User: The target is the bacillithiol system redox-active protein YtxJ from Flavobacteriia, possibly a single domain of it.

Target sequence: MKGVLPLTSVEELDKLDAHSNEGEGVLIYKHSTRCFISTMAERRLKDWDTGVLPIYYLDLLRYRDVSNEVSRRYGIQHQSPQLLWIKGGKCVEHTSHHGVSSEEIMDWMSHA

Starting nanobody, numbered sequentially: EVQLVESGGGLVQAGGSLRLSCVASGITDGLKYMAWYRQPPGNERDWVATIIGERELYADSVKGRFTVSRDNAKNTLYLQMNSLEPEDTATYYCWDQLRKIWGQGTLVTVSS

Structure prediction before any mutation:
């Protein structure tokens, strides 16, 4: 996916949290490279315009500590794959598995 | 078959205005998820503005100068561009997010 921001450390999560106060916030996309459900979810996200709502990409196999911190900080139970919309330092929408798609993001934004 | 055709581009002096149109043929359920992008000469395509549901979103570089709107009766998306700067020189494209189609583009040249 072009234009995504890597989320690889808790320090980057602090920057993400601050970034969530700008514009319409940001997205966290949790992806497992070992999981073909995640591969299908990534395909459903690939046409999303990250200029409209930025995506932070979290590789679940490499950065489990960061994934644990996302769940703790925002109070959302971990799923794989998972998409979270962070706005003003809070998770305002989330979805997982087959719900991860650019169409779901559009639906969230049209009703927000 | 759905097609997007942009028009209204041309040569304009800095400080001037242009209104771009994007006529969508073959659409029967309205223009809900539409965007304008631009590609400056020799550069990548950049997001400009989006209508998503009832919301209008703008790139920081065009806020206060550009206005996106639509006329569902005419199946037309508009971009009103005011206070044009030479940096706005680009080919402007209409994008239908729901249907994943691009228009052919219309060239805007802003001279100093």
């Amino acid at each position: 996916m072009k234009g995504v921001l890597p989320l690889t450390s808790v320090e980057e999560l602090d920057k993400l949290d601050a970034h969530s106060n700008e514009g319409e916030g940001v997205l966290i996309y949790k992806h497992s490279t070992r999981c073909f459900i995640s591969t299908m979810a990534e395909r459903r996200l690939k046409d999303w315009d990250t200029g409209v709502l930025p995506i932070y990409y979290l590789d679940l196999l490499r950065y489990r500590d960061v994934s644990n911190e996302v769940s703790r900080r925002y109070g959302i139970q971990h799923q794989s794959p998972q998409l979270l919309w962070i706005k003003g330092g809070k998770c305002v929408e989330h979805t997982s598995h087959h719900g991860v798609s650019s169409e779901e993001i559009m639906d969230w934004m049209s009703h927000a | 078959e759905v097609q997007l055709v942009e028009s209204g581009g041309g040569l304009v002096q800095a400080g001037g205005s242009l209104r771009l149109s994007c006529v969508a043929s073959g659409i029967t359920d309205g223009l809900k998820y539409m965007a304008w992008y631009r590609q400056p000469p020799g550069n990548e395509r950049d997001w400009v503005a989006t209508i998503i549901g009832e919301r209008e979103l703008y790139a920081d570089s065009v806020k206060g100068r550009f206005t996106v709107s639509r006329d569902n009766a005419k199946n037309t998306l508009y971009l009103q561009m005011n206070s044009l700067e030479p940096e706005d020189t680009a080919t402007y494209y209409c994008w239908d997010q729901l249907r994943k189609i691009w228009g052919q583009g219309t060239l805007v040249t802003v001279s100093s």

Model: Every structure and change in binding here is a computed prediction, unconfirmed by measurement.

User: Would the nanobody edits Gly53Ser, Arg55Glu and Lys100His hurt how it sticks to the target?

Model: Yes, they're predicted to hurt, so the start remains the working design. Arg55 and Lys100 form salt bridges with the target's Glu24 and Asp47, while Gly53 grazes its Ser110. The variant cannot be placed reliably, but glutamate at 55 could repel Glu24.

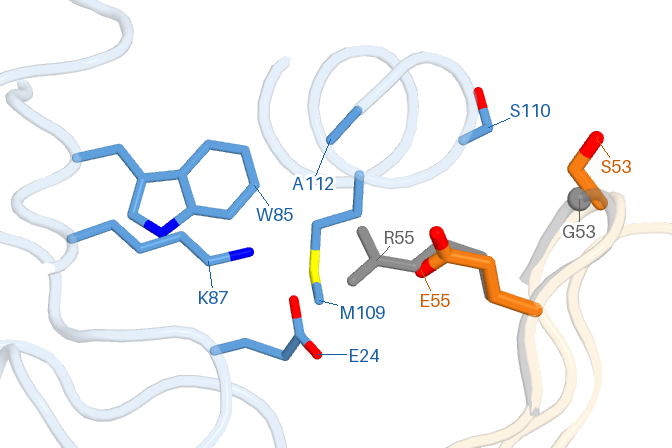
Arg55Glu and Gly53Ser overlaid on the earlier pose near Glu24, Met109 and Ser110, with old side chains gray, new ones orange and target residues blue. Only one of the repeated predictions is pictured each time, with dashes for its possible hydrogen bonds; the description keeps to bonds found in a majority of the models.

User: True or false: the Tyr33Trp variant binds less tightly than the working design.

Model: True, it's predicted to bind less tightly. Tyr33, in CDR1, rests against the target's Met106. Tryptophan's position is uncertain, though its larger ring may not fit there.

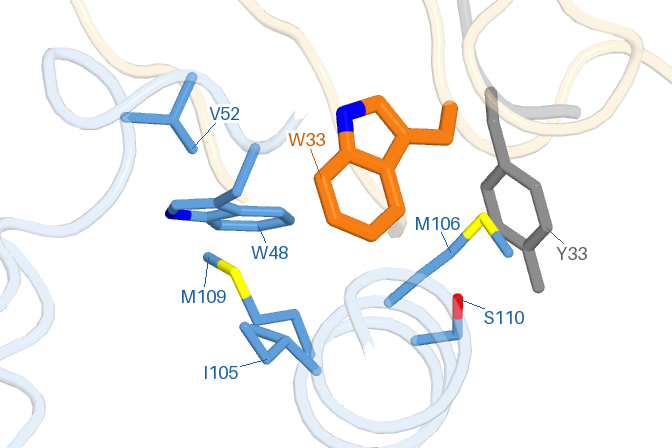
Tyr33Trp near the target's Trp48, Met106 and Met109.

User: Can you tell me whether Gln97Arg damages the interface?

Model: Yes, predicted binding suffers. Gln97, in CDR3, also touches the target's Met106. No dependable arrangement emerges for arginine, whose charge may suit that greasy neighbor poorly.

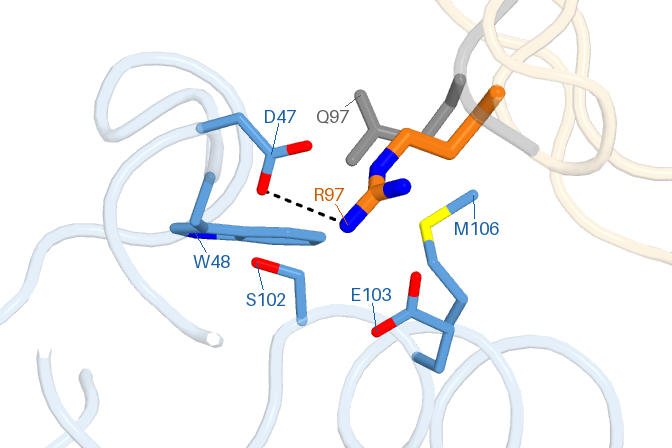
Gln97Arg near the target's Asp47, Trp48 and Met106.

User: Would Tyr33Gly with Gly53Arg hurt binding?

Model: Yes, the pair is expected to hurt. It removes the ring against the target's Met106 and adds a long side chain beside its Ser110. With the resulting pose uncertain, either could be responsible.

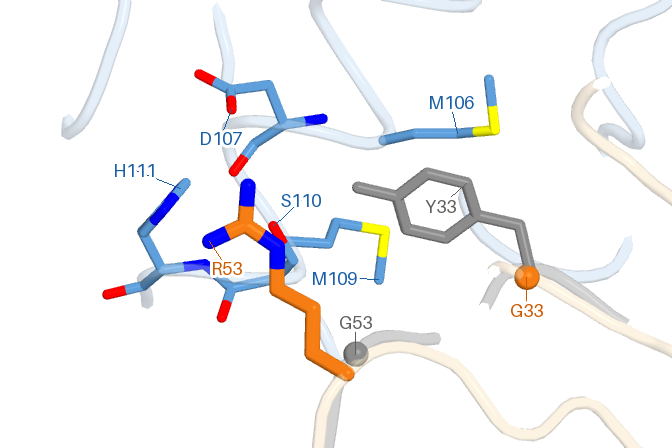
Gly53Arg and Tyr33Gly overlaid on the earlier pose near the target's Met106 and Ser110.

User: True or false: Leu57Pro with Lys100Leu binds less tightly.

Model: False; it's predicted to bind more tightly and becomes the working design. In CDR2, Pro57 keeps leucine's contact with the target's Glu24 and adds Val52. In CDR3, Leu100 still touches the target's Asp47, without the salt bridge, so that charge pair appears dispensable.

Nearby, Gln97 gains contact with the target's Trp48 and a hydrogen bond to its Asp49 backbone, and Leu98 reaches its Met106. Broader packing may explain the gain, though neither edit can be credited alone.

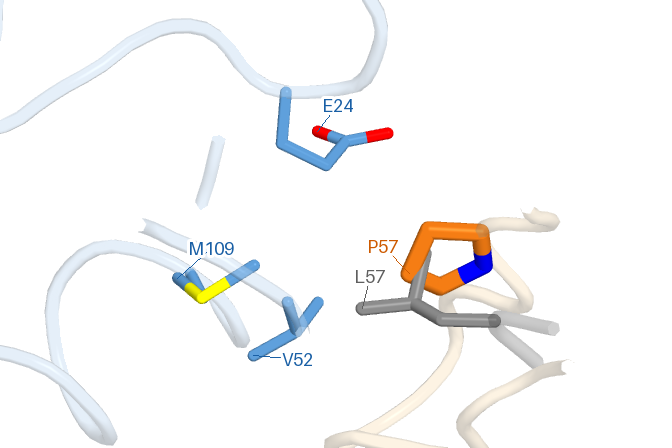
Leu57Pro near the target's Glu24, Val52 and Met109.

User: Do Ile52Thr, Arg55Gly and Pro57Arg damage the interface?

Model: Yes, predicted binding suffers badly, and the pose is unresolved. Ile52 lies against the target's Met106 and Met109, Arg55 bonds to its Glu24 and Met109 backbone, and Pro57 meets its Val52. The edits may strip too much grip from CDR2.

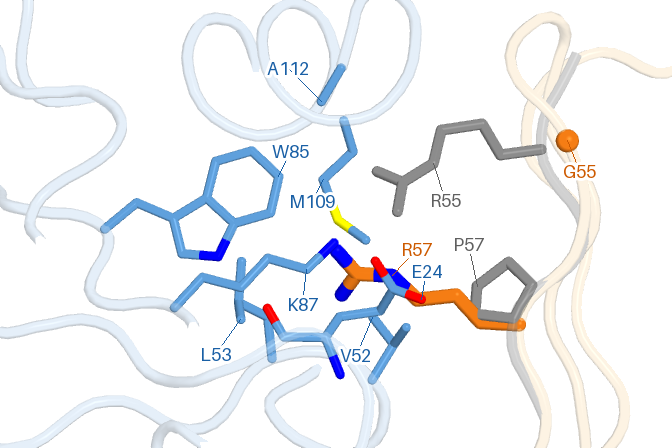
Pro57Arg and Arg55Gly overlaid on the earlier pose near the target's Glu24, Val52 and Met109.

User: Would Gln97Phe, Leu98Tyr and Leu100Gly hurt?

Model: No, they should help, according to the prediction, and all three carry forward. Phe97 gives up glutamine's hydrogen bonds to the target backbone but lies against Trp48, Asp49 and Met106. Tyr98 keeps the target's Met106 and adds Glu103, while Gly100 only skims its Asp47.

The binder's Tyr37 also gains a hydrogen bond to the target's Gly51 backbone, and Ile52 and Trp95 reach the target's Trp48 and Asp47, respectively. Broad rings plausibly suit this tryptophan and methionine surface, but the gain belongs to the set.

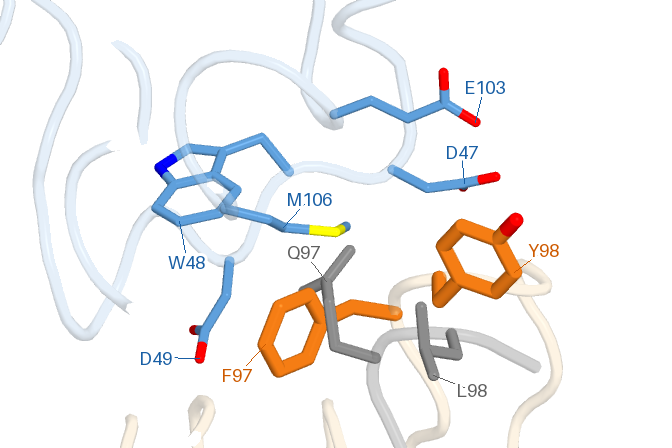
Gln97Phe and Leu98Tyr near the target's Trp48, Asp49, Glu103 and Met106.

User: True or false: Ile52Met, Trp95Arg and Tyr98Val together loosen binding.

Model: True, predicted binding is far weaker. Ile52 touches the target's Trp48 and both nearby methionines, Trp95 covers its Asp47 to Asp49, and Tyr98 meets its Glu103 and Met106. The variant's placement is unclear, but losing two rings may outweigh any attraction between arginine and the aspartates.

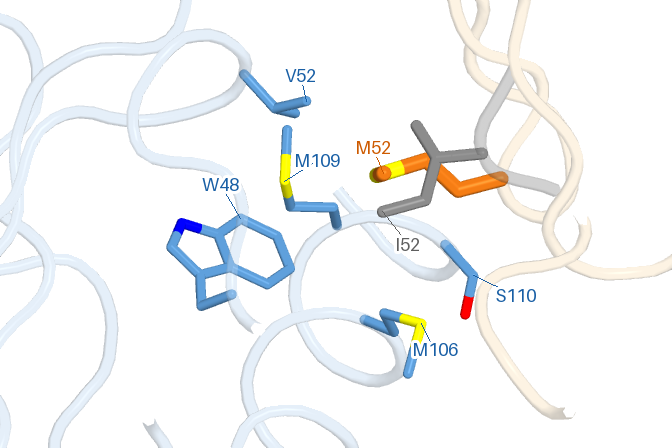
Ile52Met near the target's Trp48, Met106 and Met109.

User: Do Tyr33Phe, Pro57Val and Gly100Ile damage the interface?

Model: Yes, predicted binding drops sharply, with no trustworthy pose. The original residues meet the target at Met106, at Glu24 and Val52, and faintly at Asp47. The replacements could all pack in principle, so these contacts don't explain the loss.

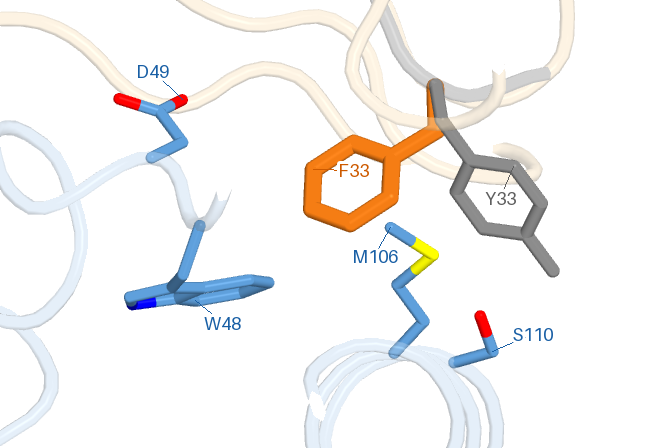
Tyr33Phe overlaid on the earlier pose near the target's Trp48, Asp49 and Met106.

User: Would Pro57Phe hurt?

Model: No, it's predicted to help, and it joins the working design. Phenylalanine keeps the target's Glu24 and Val52 and extends to Met109, probably covering more hydrophobic surface. The binder's Ile52 trades the target's Trp48 for Ser110. Arg55 loses its salt bridge to the target's Glu24, but also escapes the like charge of its Lys87.

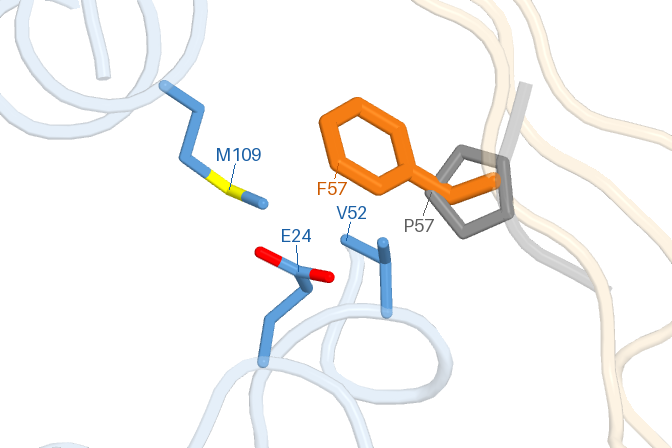
Pro57Phe near the target's Glu24, Val52 and Met109.

User: True or false: Asp29Ser, Glu54Asp and Glu56Thr together loosen binding.

Model: False; predicted binding is roughly equal, and the working design stays unchanged. None of these loop positions steadily touches the target before or after. The binder's Ile52 loses the target's Met106 and Ser110, at no evident cost.

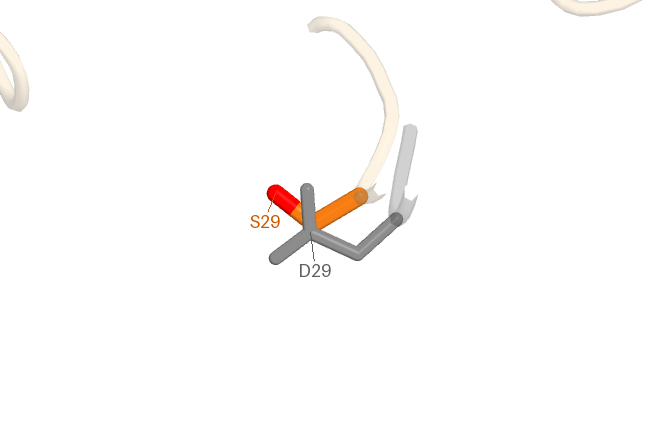
Asp29Ser, with no target residue close enough to draw.

User: Do Tyr33Asp, Ala35His and Trp95Lys damage the interface?

Model: Yes, predicted binding suffers greatly. Charges replace the rings resting on the target's Met106, Asp47 and Asp49, and histidine adds bulk where Ala35 brushes that Asp49. The new geometry is uncertain, but lost packing and crowding are both plausible.

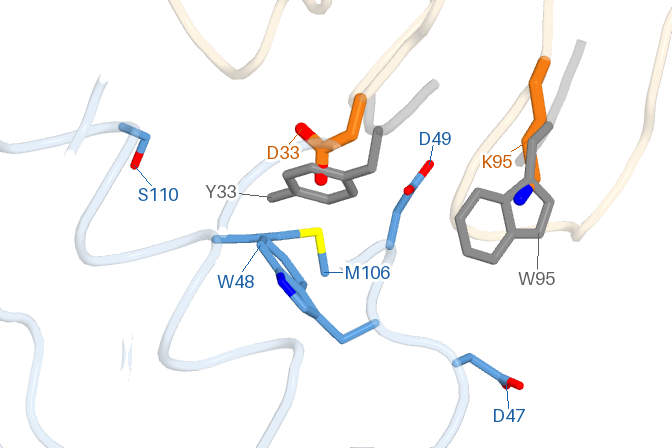
Trp95Lys and Tyr33Asp near the target's Asp47, Asp49 and Met106.

User: Would Tyr33His, Phe57Val and Gly100Ser hurt?

Model: Yes, they're expected to hurt a lot, and no convincing complex forms. Valine may not span the target's Glu24, Val52 and Met109 as Phe57 does. The other edits alter the contacts with its Met106 and Asp47, so the cause is unclear.

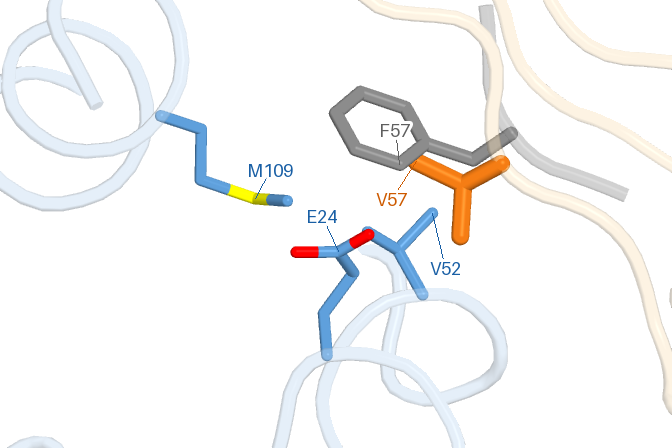
Phe57Val near the target's Glu24, Val52 and Met109.

User: True or false: Ala35Gly, Thr50Lys and Gly53Thr together loosen binding.

Model: True, the modelled loss is large. Thr50 hydrogen-bonds to the target's Asp49 and touches its Val52, whereas Ala35 and Gly53 make only glancing contact. Lysine may be too long for that spot, though the pose is too uncertain to say.

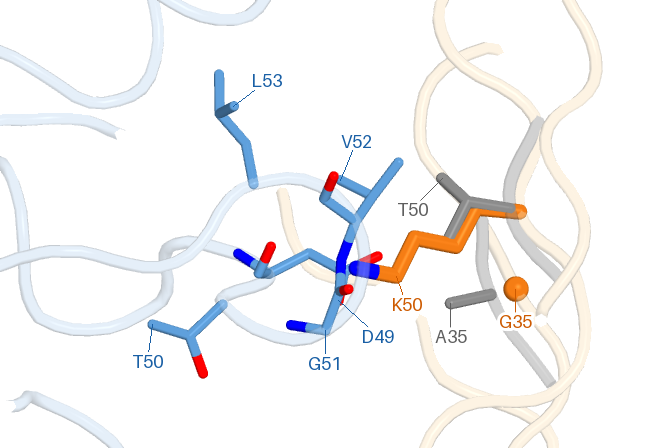
Thr50Lys and Ala35Gly overlaid on the earlier pose near the target's Asp49 and Val52.

User: Do Arg55Lys and Phe97Leu damage the interface?

Model: Yes, predicted binding suffers heavily. Arg55 hydrogen-bonds to the target backbone at Met109 and Ala112, but lysine keeps only Ala112. Leu97 retains the target's Asp49 and Met106 but misses Trp48, and the binder's Tyr98 loses the target's Glu103 and Met106. Preserving charge and hydrophobicity seems insufficient when shape changes.

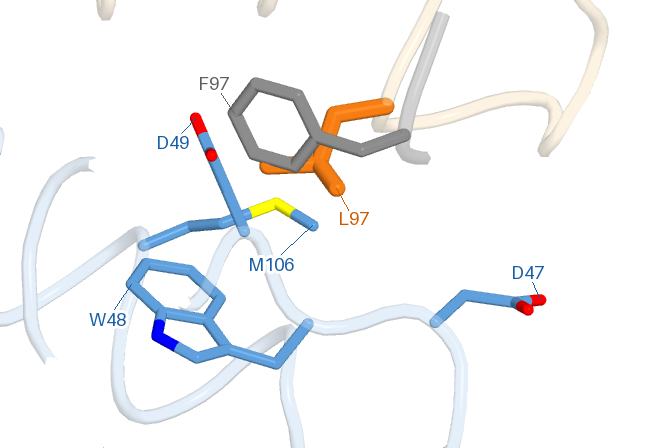
Phe97Leu near the target's Trp48, Asp49 and Met106.

User: Would Thr50Pro, Ile52Phe and Arg55Ser hurt?

Model: Yes, they're predicted to hurt severely, leaving the placement in doubt. Proline lacks the hydroxyl Thr50 offers the target's Asp49, phenylalanine may crowd the methionines Ile52 touches, and serine is probably too short for Arg55's bonds to the target backbone.

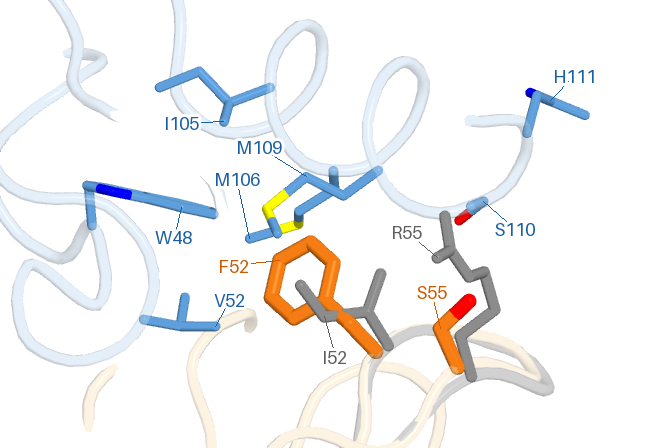
Ile52Phe and Arg55Ser overlaid on the earlier pose near the target's Met106, Met109 and Ser110.

User: True or false: Thr50Val, Arg55Tyr and Tyr98Leu together loosen binding.

Model: True, computed binding is much weaker, with no settled pose. Valine resembles Thr50 in shape but cannot hydrogen-bond to the target's Asp49. Arg55's backbone bonds and Tyr98's reach to the target's Glu103 may also go, and their effects can't be separated.

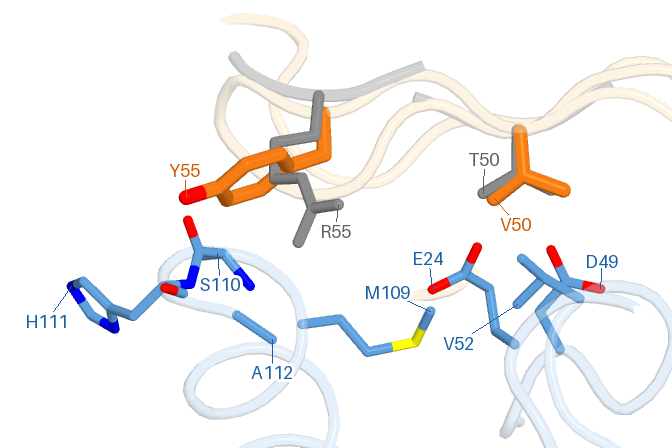
Arg55Tyr and Thr50Val overlaid on the earlier pose near the target's Asp49, Met109 and Ala112.

User: Which design is best overall, and what does this target want?

Model: The best carries Leu57Phe, Gln97Phe, Leu98Tyr and Lys100Gly. It has a confidently modelled interface and is predicted to bind far better than the start.

Final sequence: EVQLVESGGGLVQAGGSLRLSCVASGITDGLKYMAWYRQPPGNERDWVATIIGEREFYADSVKGRFTVSRDNAKNTLYLQMNSLEPEDTATYYCWDFYRGIWGQGTLVTVSS

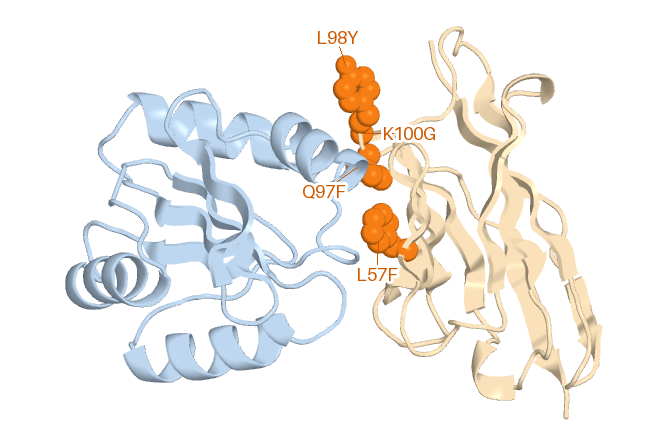
The final complex, with the target pale blue, the binder pale orange and side chains that differ from the start as orange spheres.

The predictions favor aromatic and hydrophobic cover for the target's helical Met106 and Met109 and its loop residues Trp48 and Val52. The binder's Tyr33, Phe57, Phe97 and Tyr98 supply rings there, with Ile52 against both methionines. Its Trp47 lies on the target's Gly51 and Val52, and Trp95 on the target's Asp47 and Asp49.

They also favor well-placed hydrogen bonds: from Tyr37 and Thr50 to the target's Asp49, and from Arg55 to its Met109 and Ala112 backbone. The starting salt bridges appear unnecessary, position 100 can be tiny, and positions 29, 54 and 56 seem tolerant.

They disfavor tryptophan at 33 and arginine at 97. Less certainly, because those edits come in groups, they argue against replacing Thr50, Ile52 or Arg55, enlarging Gly53, or trading the interface rings for smaller or charged side chains.